Side-chain replacements in a nanobody against L-2-amino-thiazoline-4-carboxylic acid hydrolase

The surface covered by the binder was a largely helical face of L-2-amino-thiazoline-4-carboxylic acid hydrolase from a Gammaproteobacteria bacterium, where charged and polar side chains surrounded an exposed leucine and proline. The binder was a nanobody of 118 residues. Every structure, and every gain, loss or lack of change described here, was estimated by computation rather than measured.

Target sequence: MKDDALRTELEGANANRAVLYYLIFVEVRNALGEDRAIEIMKRAIYQRGSETSLPIKQFSPNRIRELGEYHVKHSAGGGKLFNPEIQRLDDSAFEVLNTTCPLKQAWIDYGLTDAEVALMCDIGSAIDYGKFEGAGFTFEVDTWKPGKRGCCTLKAYAATRSEDAH

Starting nanobody: QVQLQESGGGLVQPGGSLRLSCIASGRTDSIVIMGWFRQVPGKERTFVSGIGMLSGETYYVNSVKGRFTISRDRAKNTVYLQMNSLKPEDTAVYYCAAILPFSRLTYWGQGTQVTVSS

Residues were numbered sequentially along each chain, not by an antibody scheme. At the start, binder Ile33, Phe37, Phe47 and Ile99 gathered around target Leu54, while binder Glu44 and Glu57 formed salt bridges with target Arg63 and Arg48, respectively. Each mutant was compared with the parent sequence, meaning the best design up to that point.

The mutant V32N+Y59N was more likely to bind, by the model, and became the parent sequence. In CDR1, Val32 had rested against target Gln47, Ser50 and Glu51, whereas the amide of Asn32 hydrogen-bonded to Ser50 and the Gln47 backbone. Framework residue 59 stayed against target Pro55, and binder Ser55 gained hydrogen bonds to Glu51. Better polar pairing may have helped, although neither replacement could be credited separately.

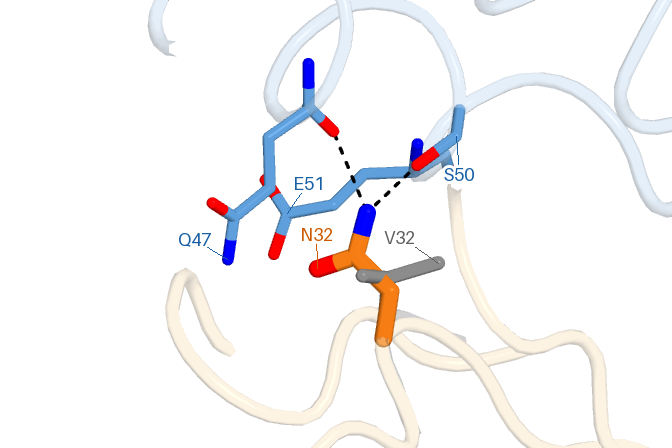
V32N beside target Gln47, Ser50 and Glu51, with the old side chain gray, the new one orange and target residues blue. Each close-up shows one of several predicted models, with close polar atoms joined by dashes; some don't hold up in repeat predictions, and the text doesn't count them.

P101T+S103D was expected to be a far weaker binder. In CDR3, Pro101 had lain against target Gln47, while Ser103 had no stable contact. The mutant could not be placed reliably on the target, so its contacts offered no explanation.

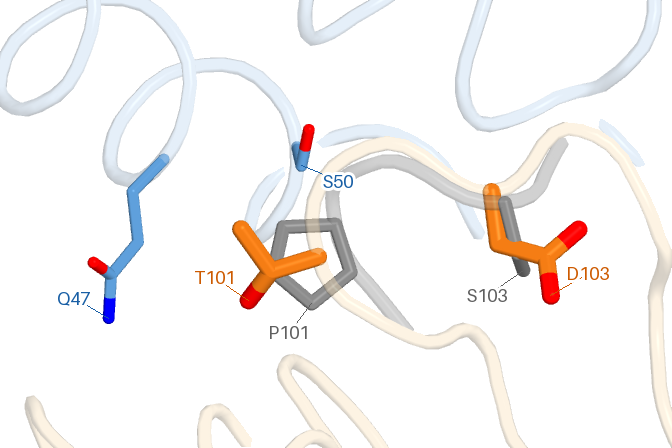
P101T+S103D with target Gln47 and Ser50.

L54Y+A97Y made binding much less likely, by the model. Binder Leu54, in CDR2, had hydrogen-bonded through its backbone to target Glu51, and Ala97, in CDR3, had grazed target Leu54. No dependable complex emerged, perhaps because one or both aromatic rings lacked room.

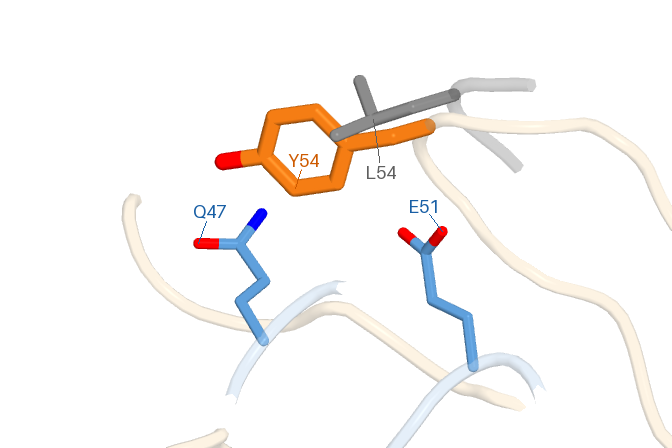
L54Y with target Gln47 and Glu51.

For G52K+R104D, the prediction was a far weaker binder with an uncertain placement. Gly52, in CDR2, had just reached target Glu51, and Arg104, in CDR3, had formed a salt bridge with target Glu133. Aspartate could have repelled Glu133, or lysine could have crowded the space beside Glu51.

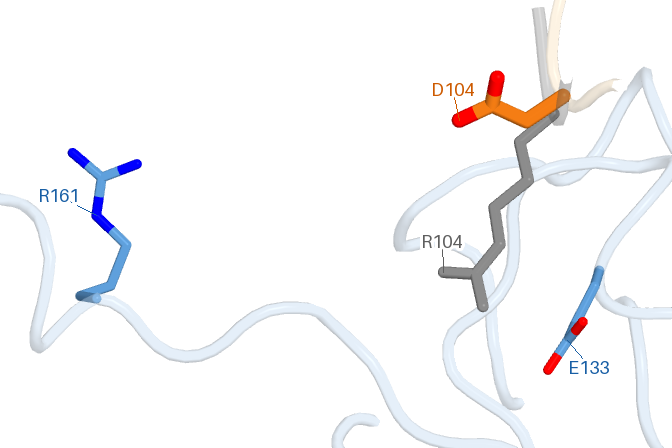
R104D with target Glu133 and Arg161.

F102G+Y107S was much less likely to bind, by the model. Two CDR3 rings were removed: Phe102 had covered target Arg43 and Tyr46, and Tyr107 had met target Ala165. The loss of packing surface was a plausible cause, but no reliable structure was available to confirm it.

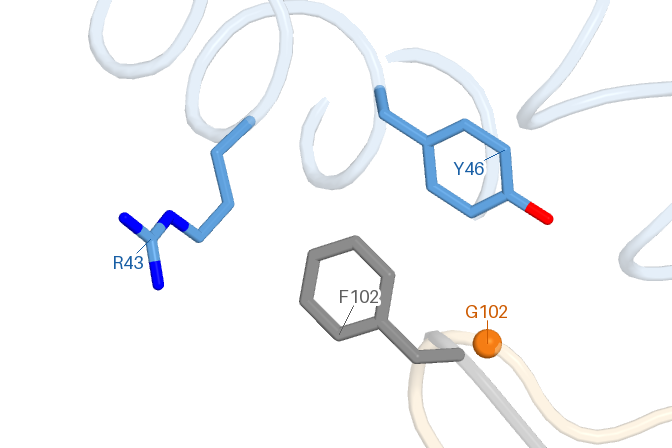
F102G with target Arg43 and Tyr46.

I33A was expected to be a far stronger binder and was carried forward. Alanine at this CDR1 position still touched target Glu51 and Leu54, as isoleucine had. Binder Met53 gained a backbone hydrogen bond to Glu51, binder Leu54 settled against the same glutamate, and binder Leu105 reached target Asp164. The smaller side chain probably allowed CDR2 to close more snugly around Glu51.

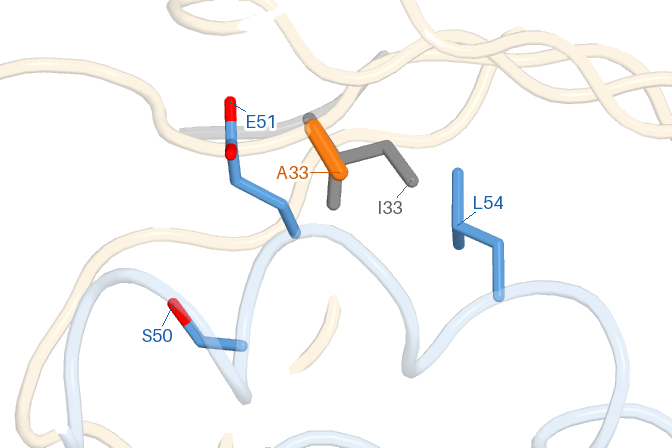
I33A with target Ser50, Glu51 and Leu54.

With S55H, binding became far less likely, by the model. Ser55, in CDR2, had hydrogen-bonded to target Glu51 through both backbone and hydroxyl, whereas histidine hardly reached it. Binder Asn32 gained a bond to target Gln47, but the Met53 bond to Glu51 disappeared, as did CDR3 contacts with target Gln47 and Asp164. A bulky ring apparently could not stand in for a short hydroxyl beside the carboxylate.

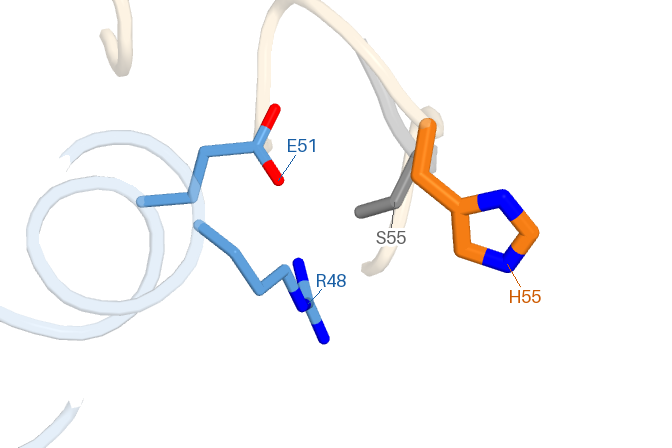
S55H with target Arg48 and Glu51.

The reversion N32V left predicted binding about the same, and Asn32 was retained. Valine exchanged the hydrogen bonds to target Gln47 and Ser50 for packing against Ser50 and Glu51. Either arrangement seemed adequate, at least with alanine at binder position 33.

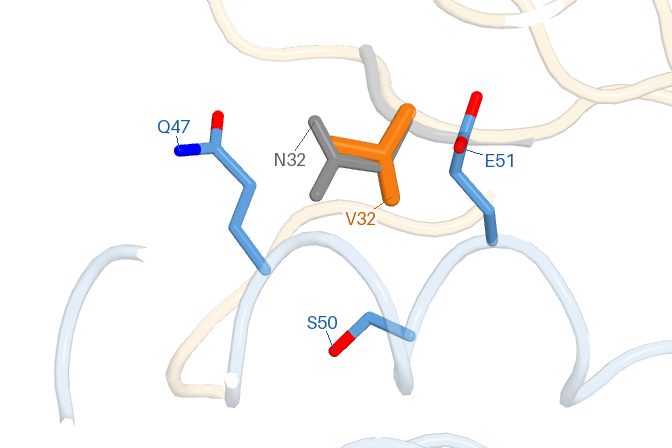
N32V with target Gln47, Ser50 and Glu51.

N32V+L105K was about as likely to bind as the parent sequence, by the model, and was not kept. Val32 behaved as before. In CDR3, Leu105 had lain along target Glu163, Asp164 and Ala165, but lysine only brushed Glu163, and binder residues 106 to 108 also lost contacts with this tail. Those contacts therefore appeared to contribute little.

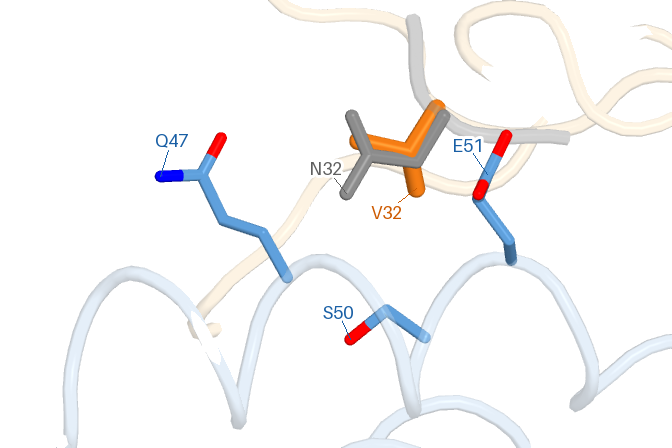
N32V, from N32V+L105K, with target Gln47, Ser50 and Glu51.

A much weaker binder was expected from G52K+T106Y, which had no trustworthy placement. Thr106, in CDR3, had hydrogen-bonded to target Lys57 and paired its backbone with target Glu163 and Ala165. Tyrosine may have been too large there, although lysine in place of Gly52, next to target Glu51, could equally have been responsible.

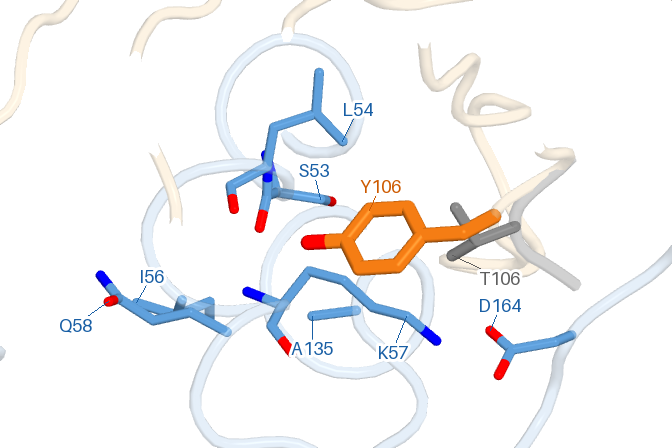
T106Y, laid onto the earlier design's pose, with nearby target residues including Leu54, Lys57 and Asp164.

I99T made no appreciable difference to the modelled likelihood of binding, and the parent sequence stood. Ile99, in CDR3, had touched target Ser53, Leu54 and Gly134, of which threonine kept only Leu54. Binder Phe47 gained a backbone hydrogen bond to target Gln58, while binder Leu54 lost its packing against Glu51. The full bulk of isoleucine seemed unnecessary.

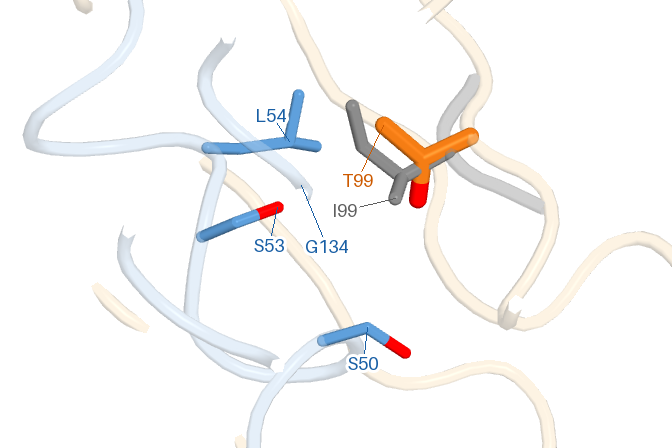
I99T with target Ser50, Ser53, Leu54 and Gly134.

N32V+I99V was expected to be neither a stronger nor a weaker binder, and was set aside. Val32 again traded hydrogen bonds for packing, and Val99, like threonine, touched only target Leu54. Position 99 thus appeared to accept a smaller branched side chain, whether polar or not.

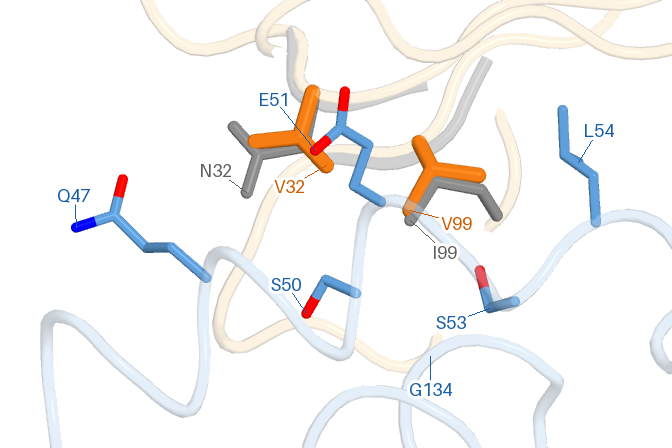
N32V+I99V with target residues including Ser50, Glu51 and Leu54.

G52S was less likely to bind, by the model. Where glycine had scarcely met target Glu51, serine packed against it and formed a hydrogen bond, and binder Asn32 also gained contact with it. However, binder Met53, Leu54 and Ser55 all lost their backbone hydrogen bonds to that glutamate. Even a small side chain seemed to displace the carboxylate from the CDR2 backbone, at a cost that the new bond did not repay.

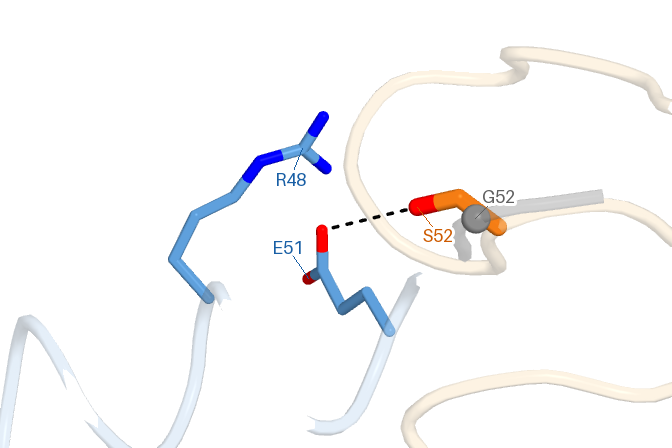
G52S with target Arg48 and Glu51.

S55K+P101H was expected to bind far more weakly. The replacements removed the Ser55 hydroxyl that had bonded to target Glu51 and the proline that had met target Gln47, and no convincing complex resulted. The earlier S55H result made position 55 a reasonable suspect, without excluding an effect of His101.

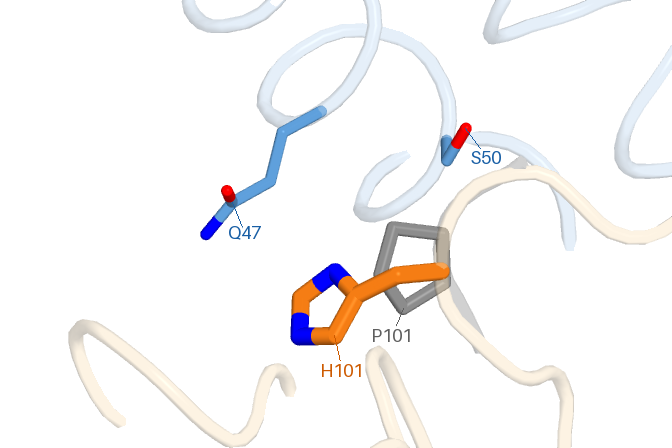
P101H with target Gln47 and Ser50.

By the model, A33V+P101K was more likely to bind, and it became the parent sequence. Val33 kept alanine's contacts with target Glu51 and Leu54, and Lys101 lay against target Gln47 as proline had. Binder Phe47 gained a backbone hydrogen bond to target Gln58, while Asn59 drew away from target Pro55. These small shifts did not clearly explain the gain or assign it to either replacement.

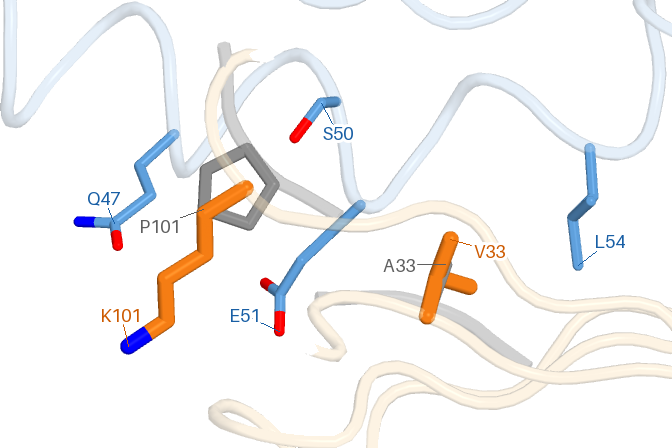
A33V+P101K with target Gln47, Ser50, Glu51 and Leu54.

G52R+K101N sharply lowered the modelled likelihood of binding and left the placement unresolved. Lys101 had contacted target Gln47, and Gly52 had sat at the edge of target Glu51. Arginine might seem a natural partner for glutamate, but the result agreed with the other position 52 mutants in suggesting a lack of space. Asn101 may also have contributed.

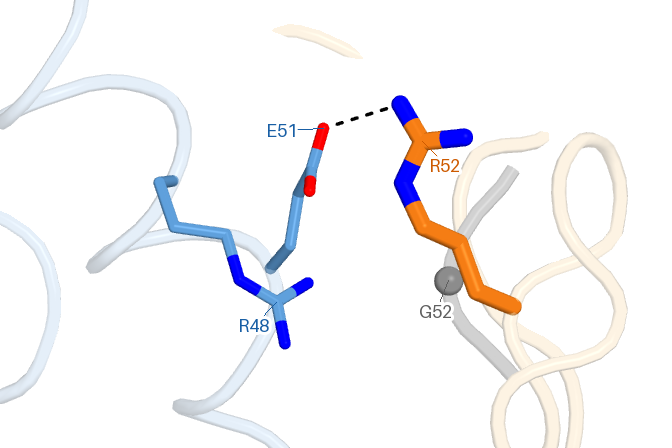
G52R with target Arg48 and Glu51.

F102Y was expected to bind about as well as the parent sequence and was not adopted. Tyrosine preserved the ring's contacts with target Arg43, Tyr46 and Gln47, and added hydrogen bonds to Gln47 and the Arg43 backbone. These may have merely replaced bonds otherwise made with water.

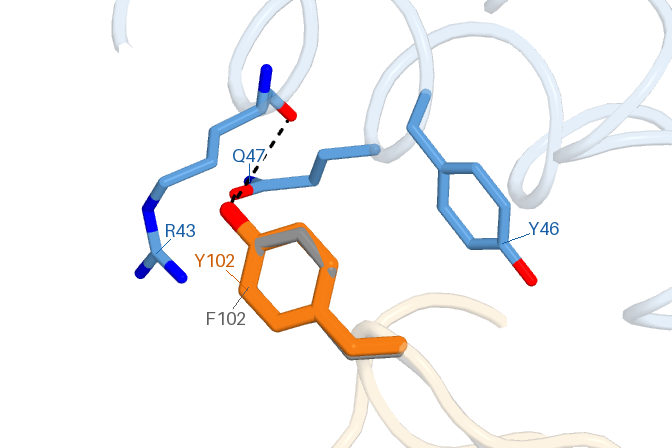
F102Y with target Arg43, Tyr46 and Gln47.

N59S left the likelihood of binding essentially unchanged, by the model, so Asn59 remained. Both side chains made only glancing contact with target Pro55, consistent with a peripheral role for this framework position.

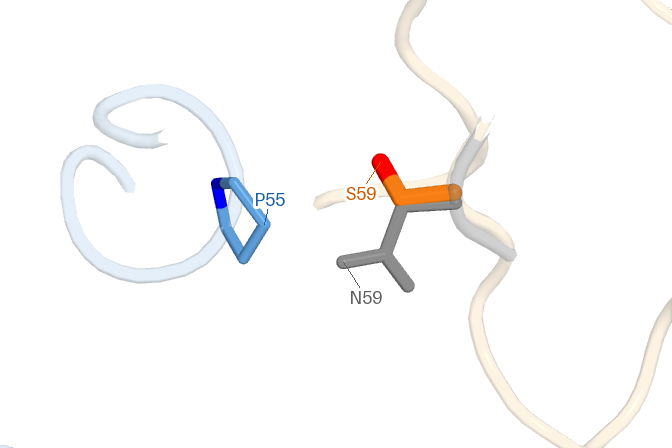
N59S with target Pro55.

The best design overall was V32N+I33V+Y59N+P101K relative to the start. It was expected to be a far stronger binder than the starting nanobody, and its interface was predicted with confidence.

Final nanobody: QVQLQESGGGLVQPGGSLRLSCIASGRTDSINVMGWFRQVPGKERTFVSGIGMLSGETNYVNSVKGRFTISRDRAKNTVYLQMNSLKPEDTAVYYCAAILKFSRLTYWGQGTQVTVSS

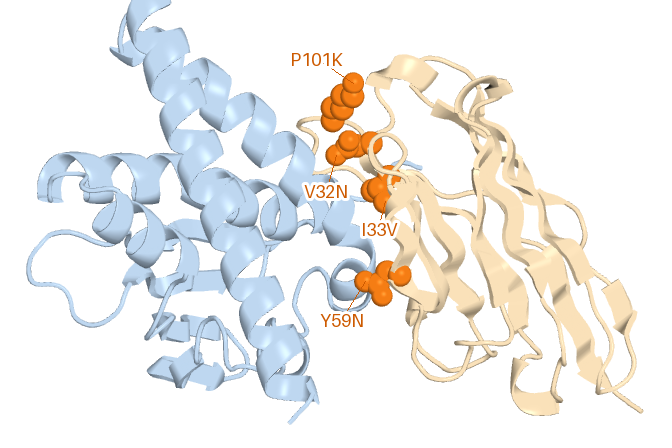
The whole final complex, with the target pale blue, the binder pale orange and side chains that differ from the start as orange spheres.

Taken together, the predictions favored a binder that held target Glu51 against the CDR2 backbone, with glycine at position 52 to leave room and serine at 55 to add a hydroxyl. At nearby position 33 they favored something smaller than isoleucine, either alanine or, alongside Lys101, valine. Binder Phe37, Phe47 and a branched residue at 99 covered target Leu54, and either phenylalanine or tyrosine at 102 suited target Arg43 and Tyr46. The best design also kept Glu57, Arg104 and Thr106 against target Arg48, Glu133 and Lys57, respectively, although their separate contributions were not tested.

Binder positions 32, 59, 99 and 105 tolerated the alternatives tried, and extra hydrogen bonds did not in themselves improve predicted binding. The changes to avoid, by the model, were added bulk at 52 or 55 and, less certainly because they came in double mutants, charge reversal at 104, removal of the CDR3 rings, and tyrosine at 54, 97 or 106.